Substitutions in a nanobody against a bacterial MmcQ/YjbR family protein

The target was a bacterial DNA-binding protein of the MmcQ/YjbR family. All structures and binding effects described here were inferred by computation, and none was observed in an experiment.

Target sequence: MADVSREIVERLRAICLALPEAHEQTAWTGVRWRVRTRTFAHVLLIDDGRPDAYARFVADHGPVTVVTFRAPGDELEAHRQAGPPYFVARWGRDVVGLELREDTDWDELAELLTDSFCVMAPRKLVDRVERPGPAH

Starting nanobody: QVQLQESGGGLVQAGGSLRLSCAASGNIVSINRMGWYRQAPGKEREFVAAIGRTGRTLYADSVKGRFTISRDNAKNTVYLQMNSLKPEDTAVYYCASGVRQYWGQGTQVTVSS

Backbone model:
Amino acid sequence: MADVSREIVERLRAICLALPEAHEQTAWTGVRWRVRTRTFAHVLLIDDGRPDAYARFVADHGPVTVVTFRAPGDELEAHRQAGPPYFVARWGRDVVGLELREDTDWDELAELLTDSFCVMAPRKLVDRVERPGPAH
Amino acid sequence: QVQLQESGGGLVQAGGSLRLSCAASGNIVSINRMGWYRQAPGKEREFVAAIGRTGRTLYADSVKGRFTISRDNAKNTVYLQMNSLKPEDTAVYYCASGVRQYWGQGTQVTVSS
């Protein structure tokens, strides 16, 4: 099957839908999570070098699952310098990708996706995101 | 409400070292992702380093190898160890939460030749 694994989608869903007013949408490939009309996370499978727009950033021609998200613009070059499993995509602004592997730190990914949500969301929703600690 | 308080700035000779601290207080359980940023006079604020709750670090290229970010979760404090300082490191250094919702007041670092 040329789809992202159910387990990966479920883990990302748990992270993303915990954020205020976030919603899930099937994308042209994979799954994306949005706040209002803006995407803050997108998971997809790269297989047999496709989609080319993503495959060009990863050494493995597939199958490999990637998640893309937004980062503050002044952190993009640092992500680029950090290198694999991270990559920076130049289709638009402030897009970072991560190859999901067995050693992926899901706690850190949750933090990065929360940060991406805060880049994309209206200020009032950002104010509802509890950081650096939970209200409960 | 979360308050961030930087300390450890000062005047130092080129080649020297300083250690900055950022203490978080207020209604928090633990520090999440925190970062250091700096702003020199007449310039835009720039990213310096960040550290996640899990310890993963990220550095601006201009400081990589010279600066080390670390954290002490028991004290809700993040540190920036600055070695091999250069005059171009002169700036006000700010700590901020991971989404930069909360900022400290800044601490001045001046590196003389």
């Amino acid at each position: 099957m040329a789809d992202v694994s159910r387990e990966i989608v479920e883990r990302l869903r748990a992270i993303c839908l915990a954020l205020p007013e976030a919603h899930e949408q099937t994308a042209w490939t994979g799954v994306r999570w949005r706040v209002r009309t803006r995407t803050f996370a997108h998971v997809l499978l790269i297989d047999d070098g496709r989609p080319d727009a993503y495959a060009r950033f990863v050494a493995d021609h597939g199958p490999v699952t990637v998640v893309t998200f937004r980062a503050p613009g002044d952190e993009l070059e640092a992500h680029r310098q950090a290198g694999p499993p991270y990559f920076v995509a130049r289709w638009g602004r402030d897009v970072v990708g991560l190859e999901l592997r067995e050693d992926t730190d899901w706690d850190e990914l949750a933090e990065l996706l929360t940060d991406s949500f805060c880049v994309m969301a209206p200020r009032k929703l950002v104010d509802r995101v509890e950081r650096p600690g939970p209200a409960h | 409400q979360v308050q961030l308080q930087e300390s450890g700035g000062g005047l130092v000779q080129a080649g020297g070292s300083l250690r900055l601290s950022c203490a978080a207080s207020g209604n928090i359980v633990s520090i999440n992702r925190m970062g250091w940023y700096r702003q020199a006079p007449g310039k835009e604020r720039e990213f310096v380093a960040a550290i996640g709750r899990t310890g993963r670090t990220l550095y601006a290229d201009s400081v990589k190898g010279r600066f080390t970010i670390s954290r002490d979760n028991a004290k809700n404090t993040v540190y920036l160890q600055m070695n091999s300082l250069k005059p171009e490191d002169t700036a006000v250094y700010y700590c901020a939460s991971g989404v930069r919702q909360y900022w400290g007041q800044g601490t001045q670092v001046t590196v003389s030749s």

Residues are numbered sequentially along each chain, with no antibody numbering scheme. The starting design sat on a largely acidic, helical surface. In CDR1, Arg33 formed salt bridges with the target's Glu75 and Asp115, and Ile28 lay against Pro132. In CDR2, Thr54 hydrogen-bonded to the target's Asp105, Arg56 paired with Glu108, and Leu58 rested on Ala78 and His79. CDR3 reached the target's Asp115, Asp74 and Asp127 through Val99, Arg100 and Gln101, while framework residues Tyr37 and Phe47 met its Glu75. Each round made two substitutions in the working design, the best nanobody so far, and was judged against it.

Round 1. R33Q with L58V decreased predicted affinity sharply, and the starting design was kept. No reliable pose emerged, so any explanation rests on the old contacts. Glutamine lacks the charge that paired Arg33 with the target's Glu75 and Asp115, and valine has less reach than leucine toward Ala78 and His79. Either loss could have mattered.

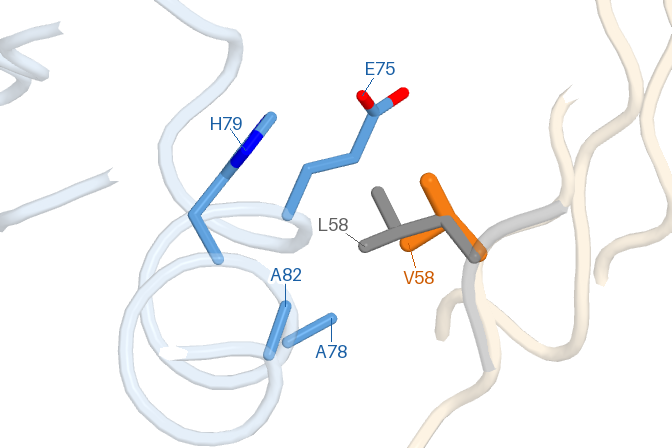
L58V overlaid on the earlier pose near target Ala78 and His79, with the old side chain gray, the new one orange and target residues blue. Dashes in these pictures mark polar contacts in a single prediction; the text goes by what most predictions agree on, which may be fewer bonds.

Round 2. L58N and Q101I were computed to be highly unfavorable and were discarded. This variant could not be placed with confidence either. Asparagine put a polar amide where leucine had covered the target's Ala78 and His79, and isoleucine could not reproduce the side-chain hydrogen bonding available to Gln101, which had engaged Asp127.

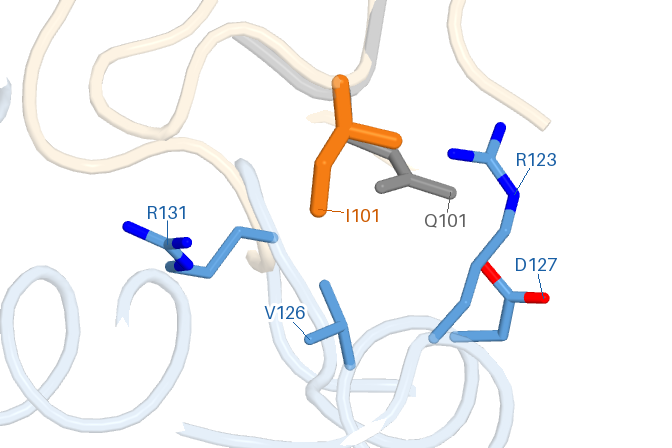
Q101I overlaid on the earlier pose, with target Val126, Asp127 and Arg131.

Round 3. S30W and I31F left predicted affinity essentially unchanged, so neither was adopted. In CDR1, Ser30 had grazed the target's Pro132 and Gly133, whereas tryptophan found no lasting partner. Phe31 brushed Glu111, where isoleucine had made no consistent contact. Large aromatic rings apparently offered little at the rim of the interface.

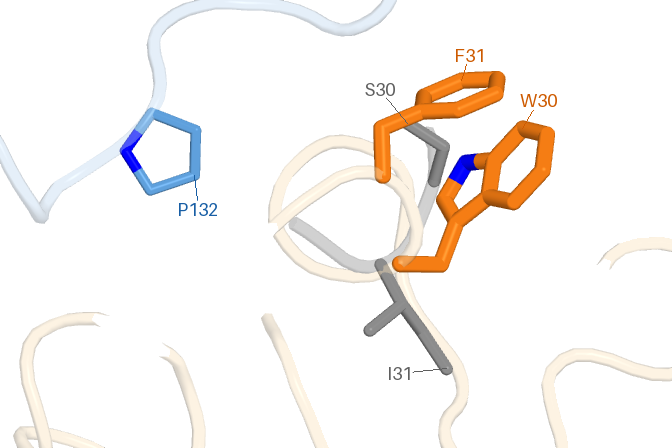
S30W and I31F, shown with target Pro132.

Round 4. With N32F and V99A, the nanobody was predicted to bind more tightly, and both entered the working design. Asn32 had only skimmed the target's Glu111 and Glu130, but phenylalanine settled on Pro132, whose ring is a good nonpolar partner for an aromatic face. Val99 had pressed against the target's Asp115 and Cys118, while alanine just reached Asp115. The pose shifted, costing Arg53 its backbone hydrogen bond to Glu111 and Arg56 its salt bridge to Glu108. The new ring contact may have outweighed these losses, though neither substitution was tested alone.

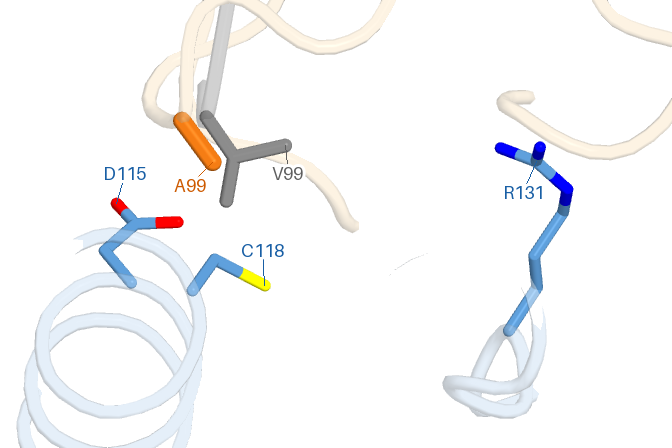
V99A beside target Asp115, Cys118 and Arg131.

Round 5. T54Y plus Q101D was far inferior by the score and was dropped. Thr54 had lain against the target's Asp105, and the bulkier tyrosine met Asp107 instead. Position 101 exchanged a faint contact with the target's Val126 for packing on Arg131. The pose moved, and the nanobody's Arg56 regained its salt bridge to Glu108. These contacts do not readily explain so large a decline.

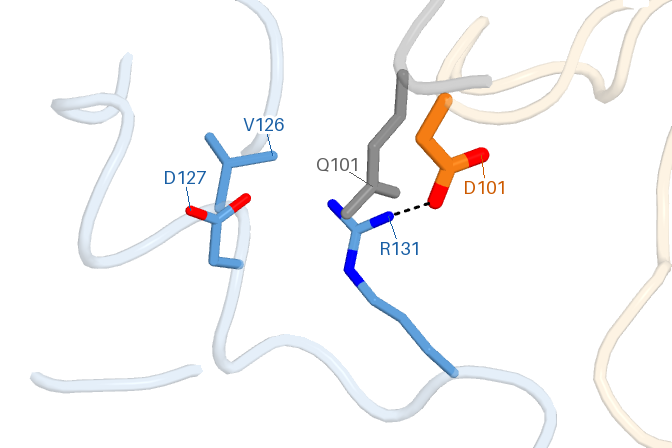
Q101D with target Val126, Asp127 and Arg131.

Round 6. The predicted effect of R100Y and Y102W was negative, leaving the working design as it was. Arg100 had packed against the target's Pro72 and formed salt bridges with Asp74 and Glu75, but neutral tyrosine made only glancing contact with Pro72 and Glu75. Trp102 lost the contact Tyr102 had with Arg131. Removing a positive charge from an acidic patch was a plausible cause, although both CDR3 positions gave something up.

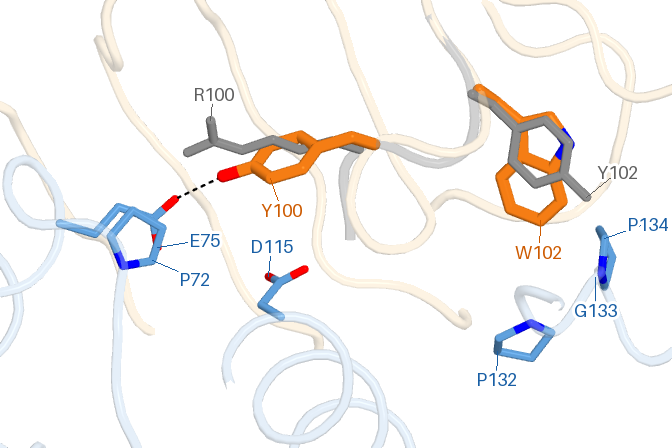
R100Y and Y102W, with the old binder overlaid on the new pose, near target Pro72, Glu75 and Pro132.

Round 7. I31S and G52L increased predicted affinity and were carried forward. Serine gave up the marginal contact of Ile31 with the target's Glu111. In CDR2, Gly52 had scarcely reached the target's Glu108, whereas leucine packed against it. The neighboring Arg53 and Thr54 also gained backbone hydrogen bonds to Glu108. Glutamate has a nonpolar stem as well as a charged tip, so leucine may have covered the stem while the loop bound the tip.

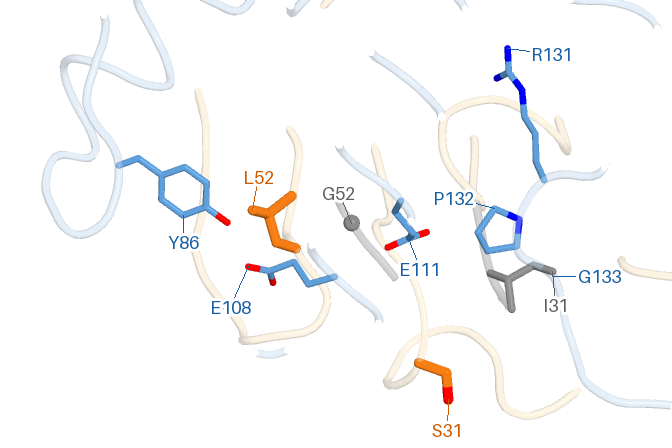
G52L and I31S, with target Tyr86, Glu108 and Glu111.

Round 8. V29N with T54R was predicted to bind much more weakly and was set aside. Asn29 lightly touched the target's Pro134, where valine had had no regular partner. Thr54 had been hydrogen-bonding to the target's Glu108 through both backbone and side chain, but arginine kept only the packing on Asp105. A renewed salt bridge from Arg33 to the target's Asp115 did not compensate. Even on an acidic surface, a small, well-placed hydroxyl may be worth more than an added positive charge.

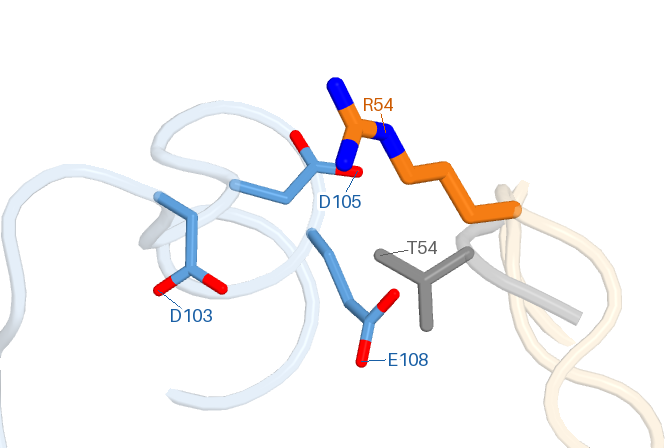
T54R near target Asp103, Asp105 and Glu108.

Round 9. T54N and L58M produced a large decrease in predicted affinity, and neither was kept. Asparagine lost the threonine's hydrogen bonds to the target's Glu108 and hardly reached Asp105. Methionine still covered Ala78 and His79, as leucine had. Elsewhere, the nanobody's Val2, Arg33 and Tyr37 gained contacts with Gly133, Asp115 and Glu75, respectively. The visible damage lay at position 54, suggesting that polarity could not substitute for threonine's geometry.

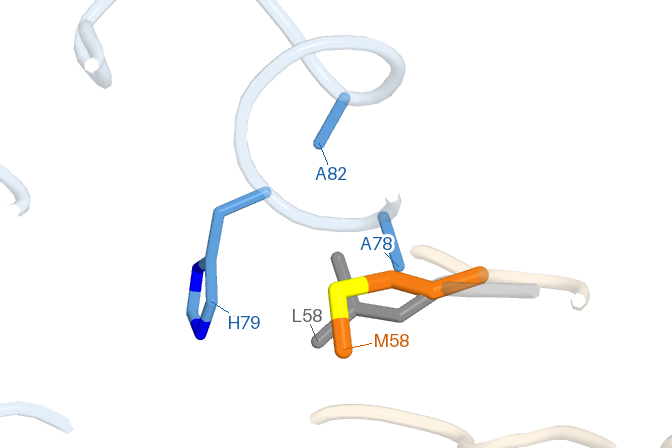
L58M against target Ala78, His79 and Ala82.

Round 10. L52G and A99V, which restored two starting residues, were computed to be unfavorable, so Leu52 and Ala99 stayed. Glycine left the target's Glu108 almost uncovered, and Thr54 lost its packing and hydrogen bonds there too. Valine contacted the target's Glu111, Leu112 and Asp115, but lacked the backbone hydrogen bond Ala99 had made to Arg131. The result fitted the idea that Leu52 supported its neighbors, without separating that effect from the change at position 99.

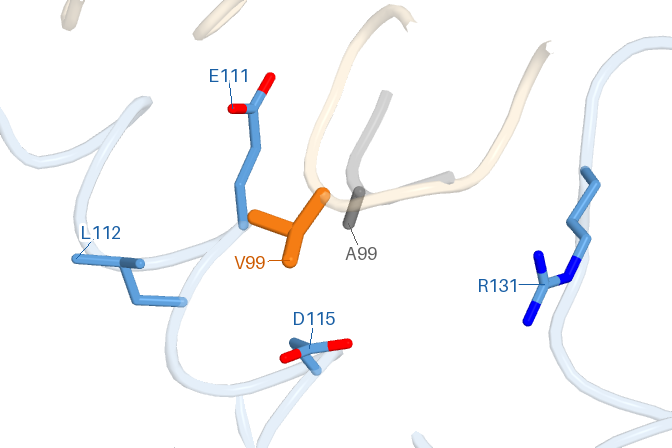
A99V among target Glu111, Leu112, Asp115 and Arg131.

Round 11. R53F together with Q101D had a strongly negative predicted effect and was rejected. Arg53 had formed salt bridges with the target's Asp105 and Asp107 and a backbone hydrogen bond to Glu108. Phenylalanine instead spread across Asp107, Glu111 and the Pro132 to Pro134 loop, while the nanobody's Phe32 moved from Pro132 to Arg131. Asp101 turned the glutamine's packing on the target's Arg131 into a salt bridge. The new contacts apparently could not make up for the lost charge pairing and rearranged packing.

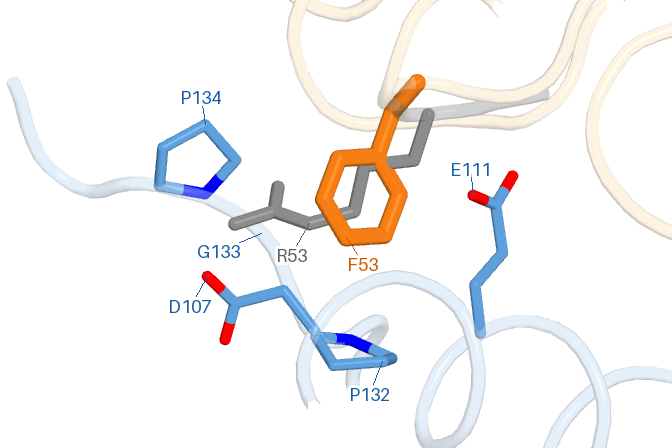
R53F, with the old binder overlaid on the new pose, near target Asp107, Glu111 and Pro132.

Round 12. The I28L and F32L variant was inferior by the score and went no further. Ile28 had rested on the target's Pro134, a contact leucine did not maintain. Phe32 had covered Glu111, Pro132 and Gly133, whereas leucine only skimmed the first two. Both substitutions preserved hydrophobic character, so shape probably mattered against this proline-rich loop.

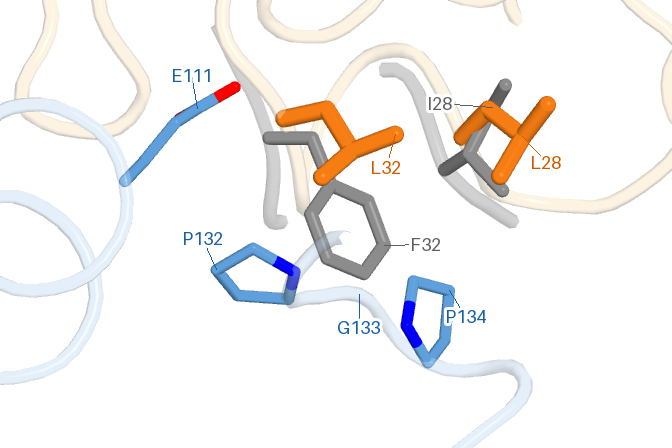
F32L and I28L beside target Glu111, Pro132, Gly133 and Pro134.

Round 13. Predicted affinity decreased steeply with L52I and G98E, and both were abandoned. There was no trustworthy pose to inspect. Isoleucine branches closer to the backbone than leucine and may have fitted poorly against the target's Glu108. Gly98 had lain at the edge of the target's Glu111 and Pro132, so glutamate there risked repulsion between like charges.

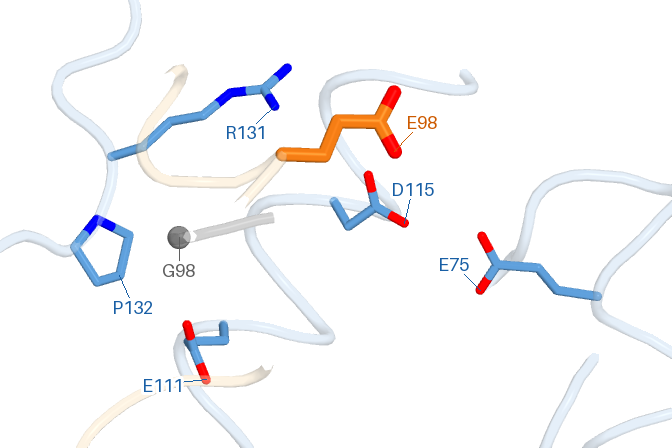
G98E overlaid on the earlier pose, near target Glu111, Asp115 and Pro132.

Round 14. G98N and Q101H were computed to be favorable and joined the working design. Where glycine had made only slight contacts, Asn98 formed a backbone hydrogen bond to the target's Arg131 and another hydrogen bond to the backbone of Pro132. His101 packed against Arg131 as glutamine had, and the nanobody's Phe47 lost its packing on Asp74. The new hydrogen bonds were the likeliest benefit, since a neutral amide can engage exposed backbone without adding negative charge.

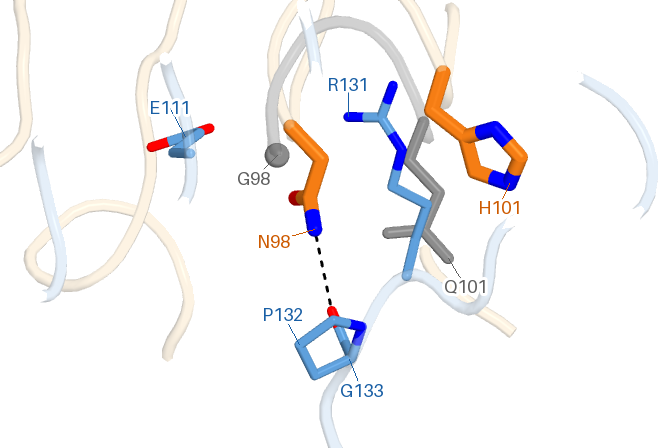
G98N and Q101H with target Glu111, Arg131 and Pro132.

Round 15. With L52F and L58D, the nanobody was predicted to bind far more weakly, and both leucines were retained. The variant had no dependable pose. Phenylalanine may have been too bulky for the place Leu52 occupied against the target's Glu108. Aspartate brought a charge to the patch at Ala78 and His79, where burying it could have been costly.

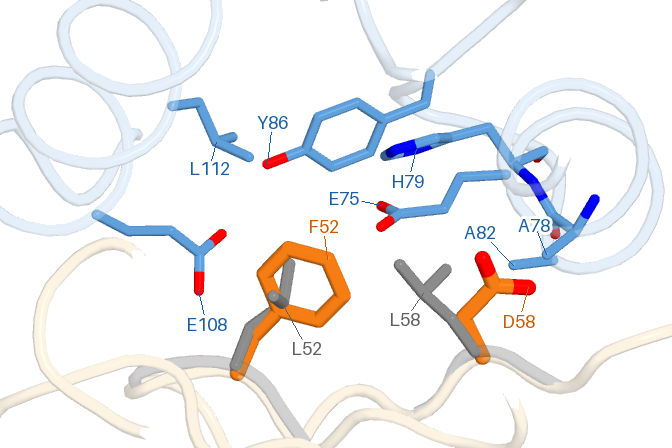
L58D and L52F overlaid on the earlier pose, with target Ala78, His79 and Glu108.

Round 16. G26L with L58E proved far inferior by the score and was not adopted. Again the pose was too uncertain to interpret. Gly26 had just touched the target's Pro134, and leucine may have crowded that spot or restricted the CDR1 backbone. Glutamate, though longer than aspartate, likewise replaced leucine's nonpolar contact with a negative charge near the target's Glu75.

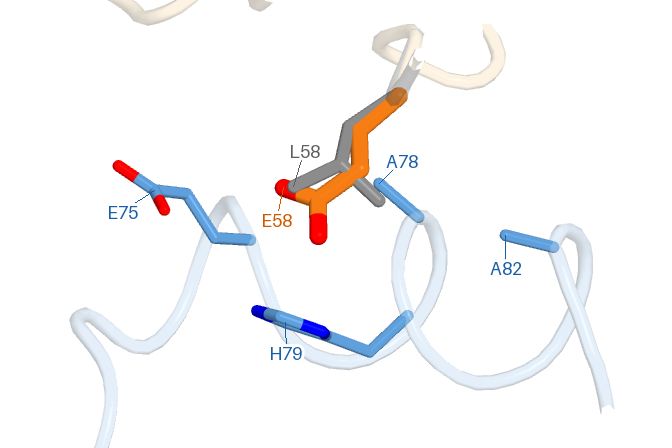
L58E overlaid on the earlier pose, near target Glu75, Ala78 and His79.

The best design overall came from round 14 and carried I31S, N32F, G52L, G98N, V99A and Q101H. It was predicted to bind far more tightly than the starting nanobody, with a confidently modelled interface.

Final nanobody: QVQLQESGGGLVQAGGSLRLSCAASGNIVSSFRMGWYRQAPGKEREFVAAILRTGRTLYADSVKGRFTISRDNAKNTVYLQMNSLKPEDTAVYYCASNARHYWGQGTQVTVSS

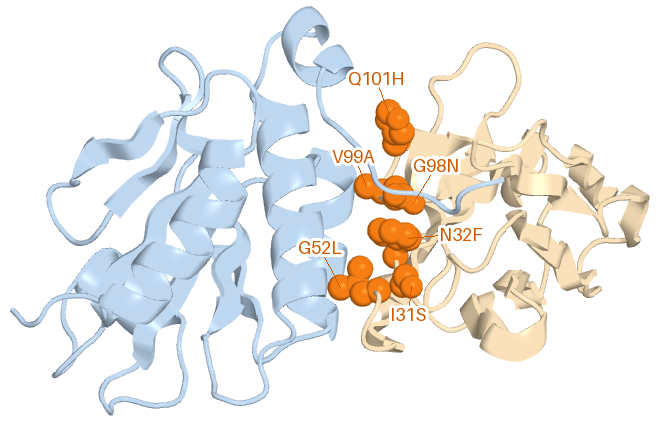
The final complex, with the target pale blue, the nanobody pale orange and the side chains that differ from the start as orange spheres.

Because substitutions came in pairs, the preferences at single positions remain inferences. On the target's acidic face, the predictions favor keeping the nanobody's Arg33 and Arg100 against Glu75, and Arg53 against Asp105 and Asp107. Around the target's Glu108, they favor Leu52 for packing and Thr54 for compact hydrogen bonding. The patch at Ala78 and His79 appears to suit Leu58, since every variant that replaced it scored far worse, even with methionine. Along the target's Arg131 to Pro134 loop, they favor an aromatic ring at nanobody position 32, isoleucine at 28 and a neutral hydrogen-bonding amide at 98, accompanied by a small Ala99 and by His101.

The predictions argue against removing those three arginines, reshaping Leu52 or Thr54, and introducing acidic side chains at nanobody positions 58, 98 or 101. They give no reason to add bulk at positions 30 and 31.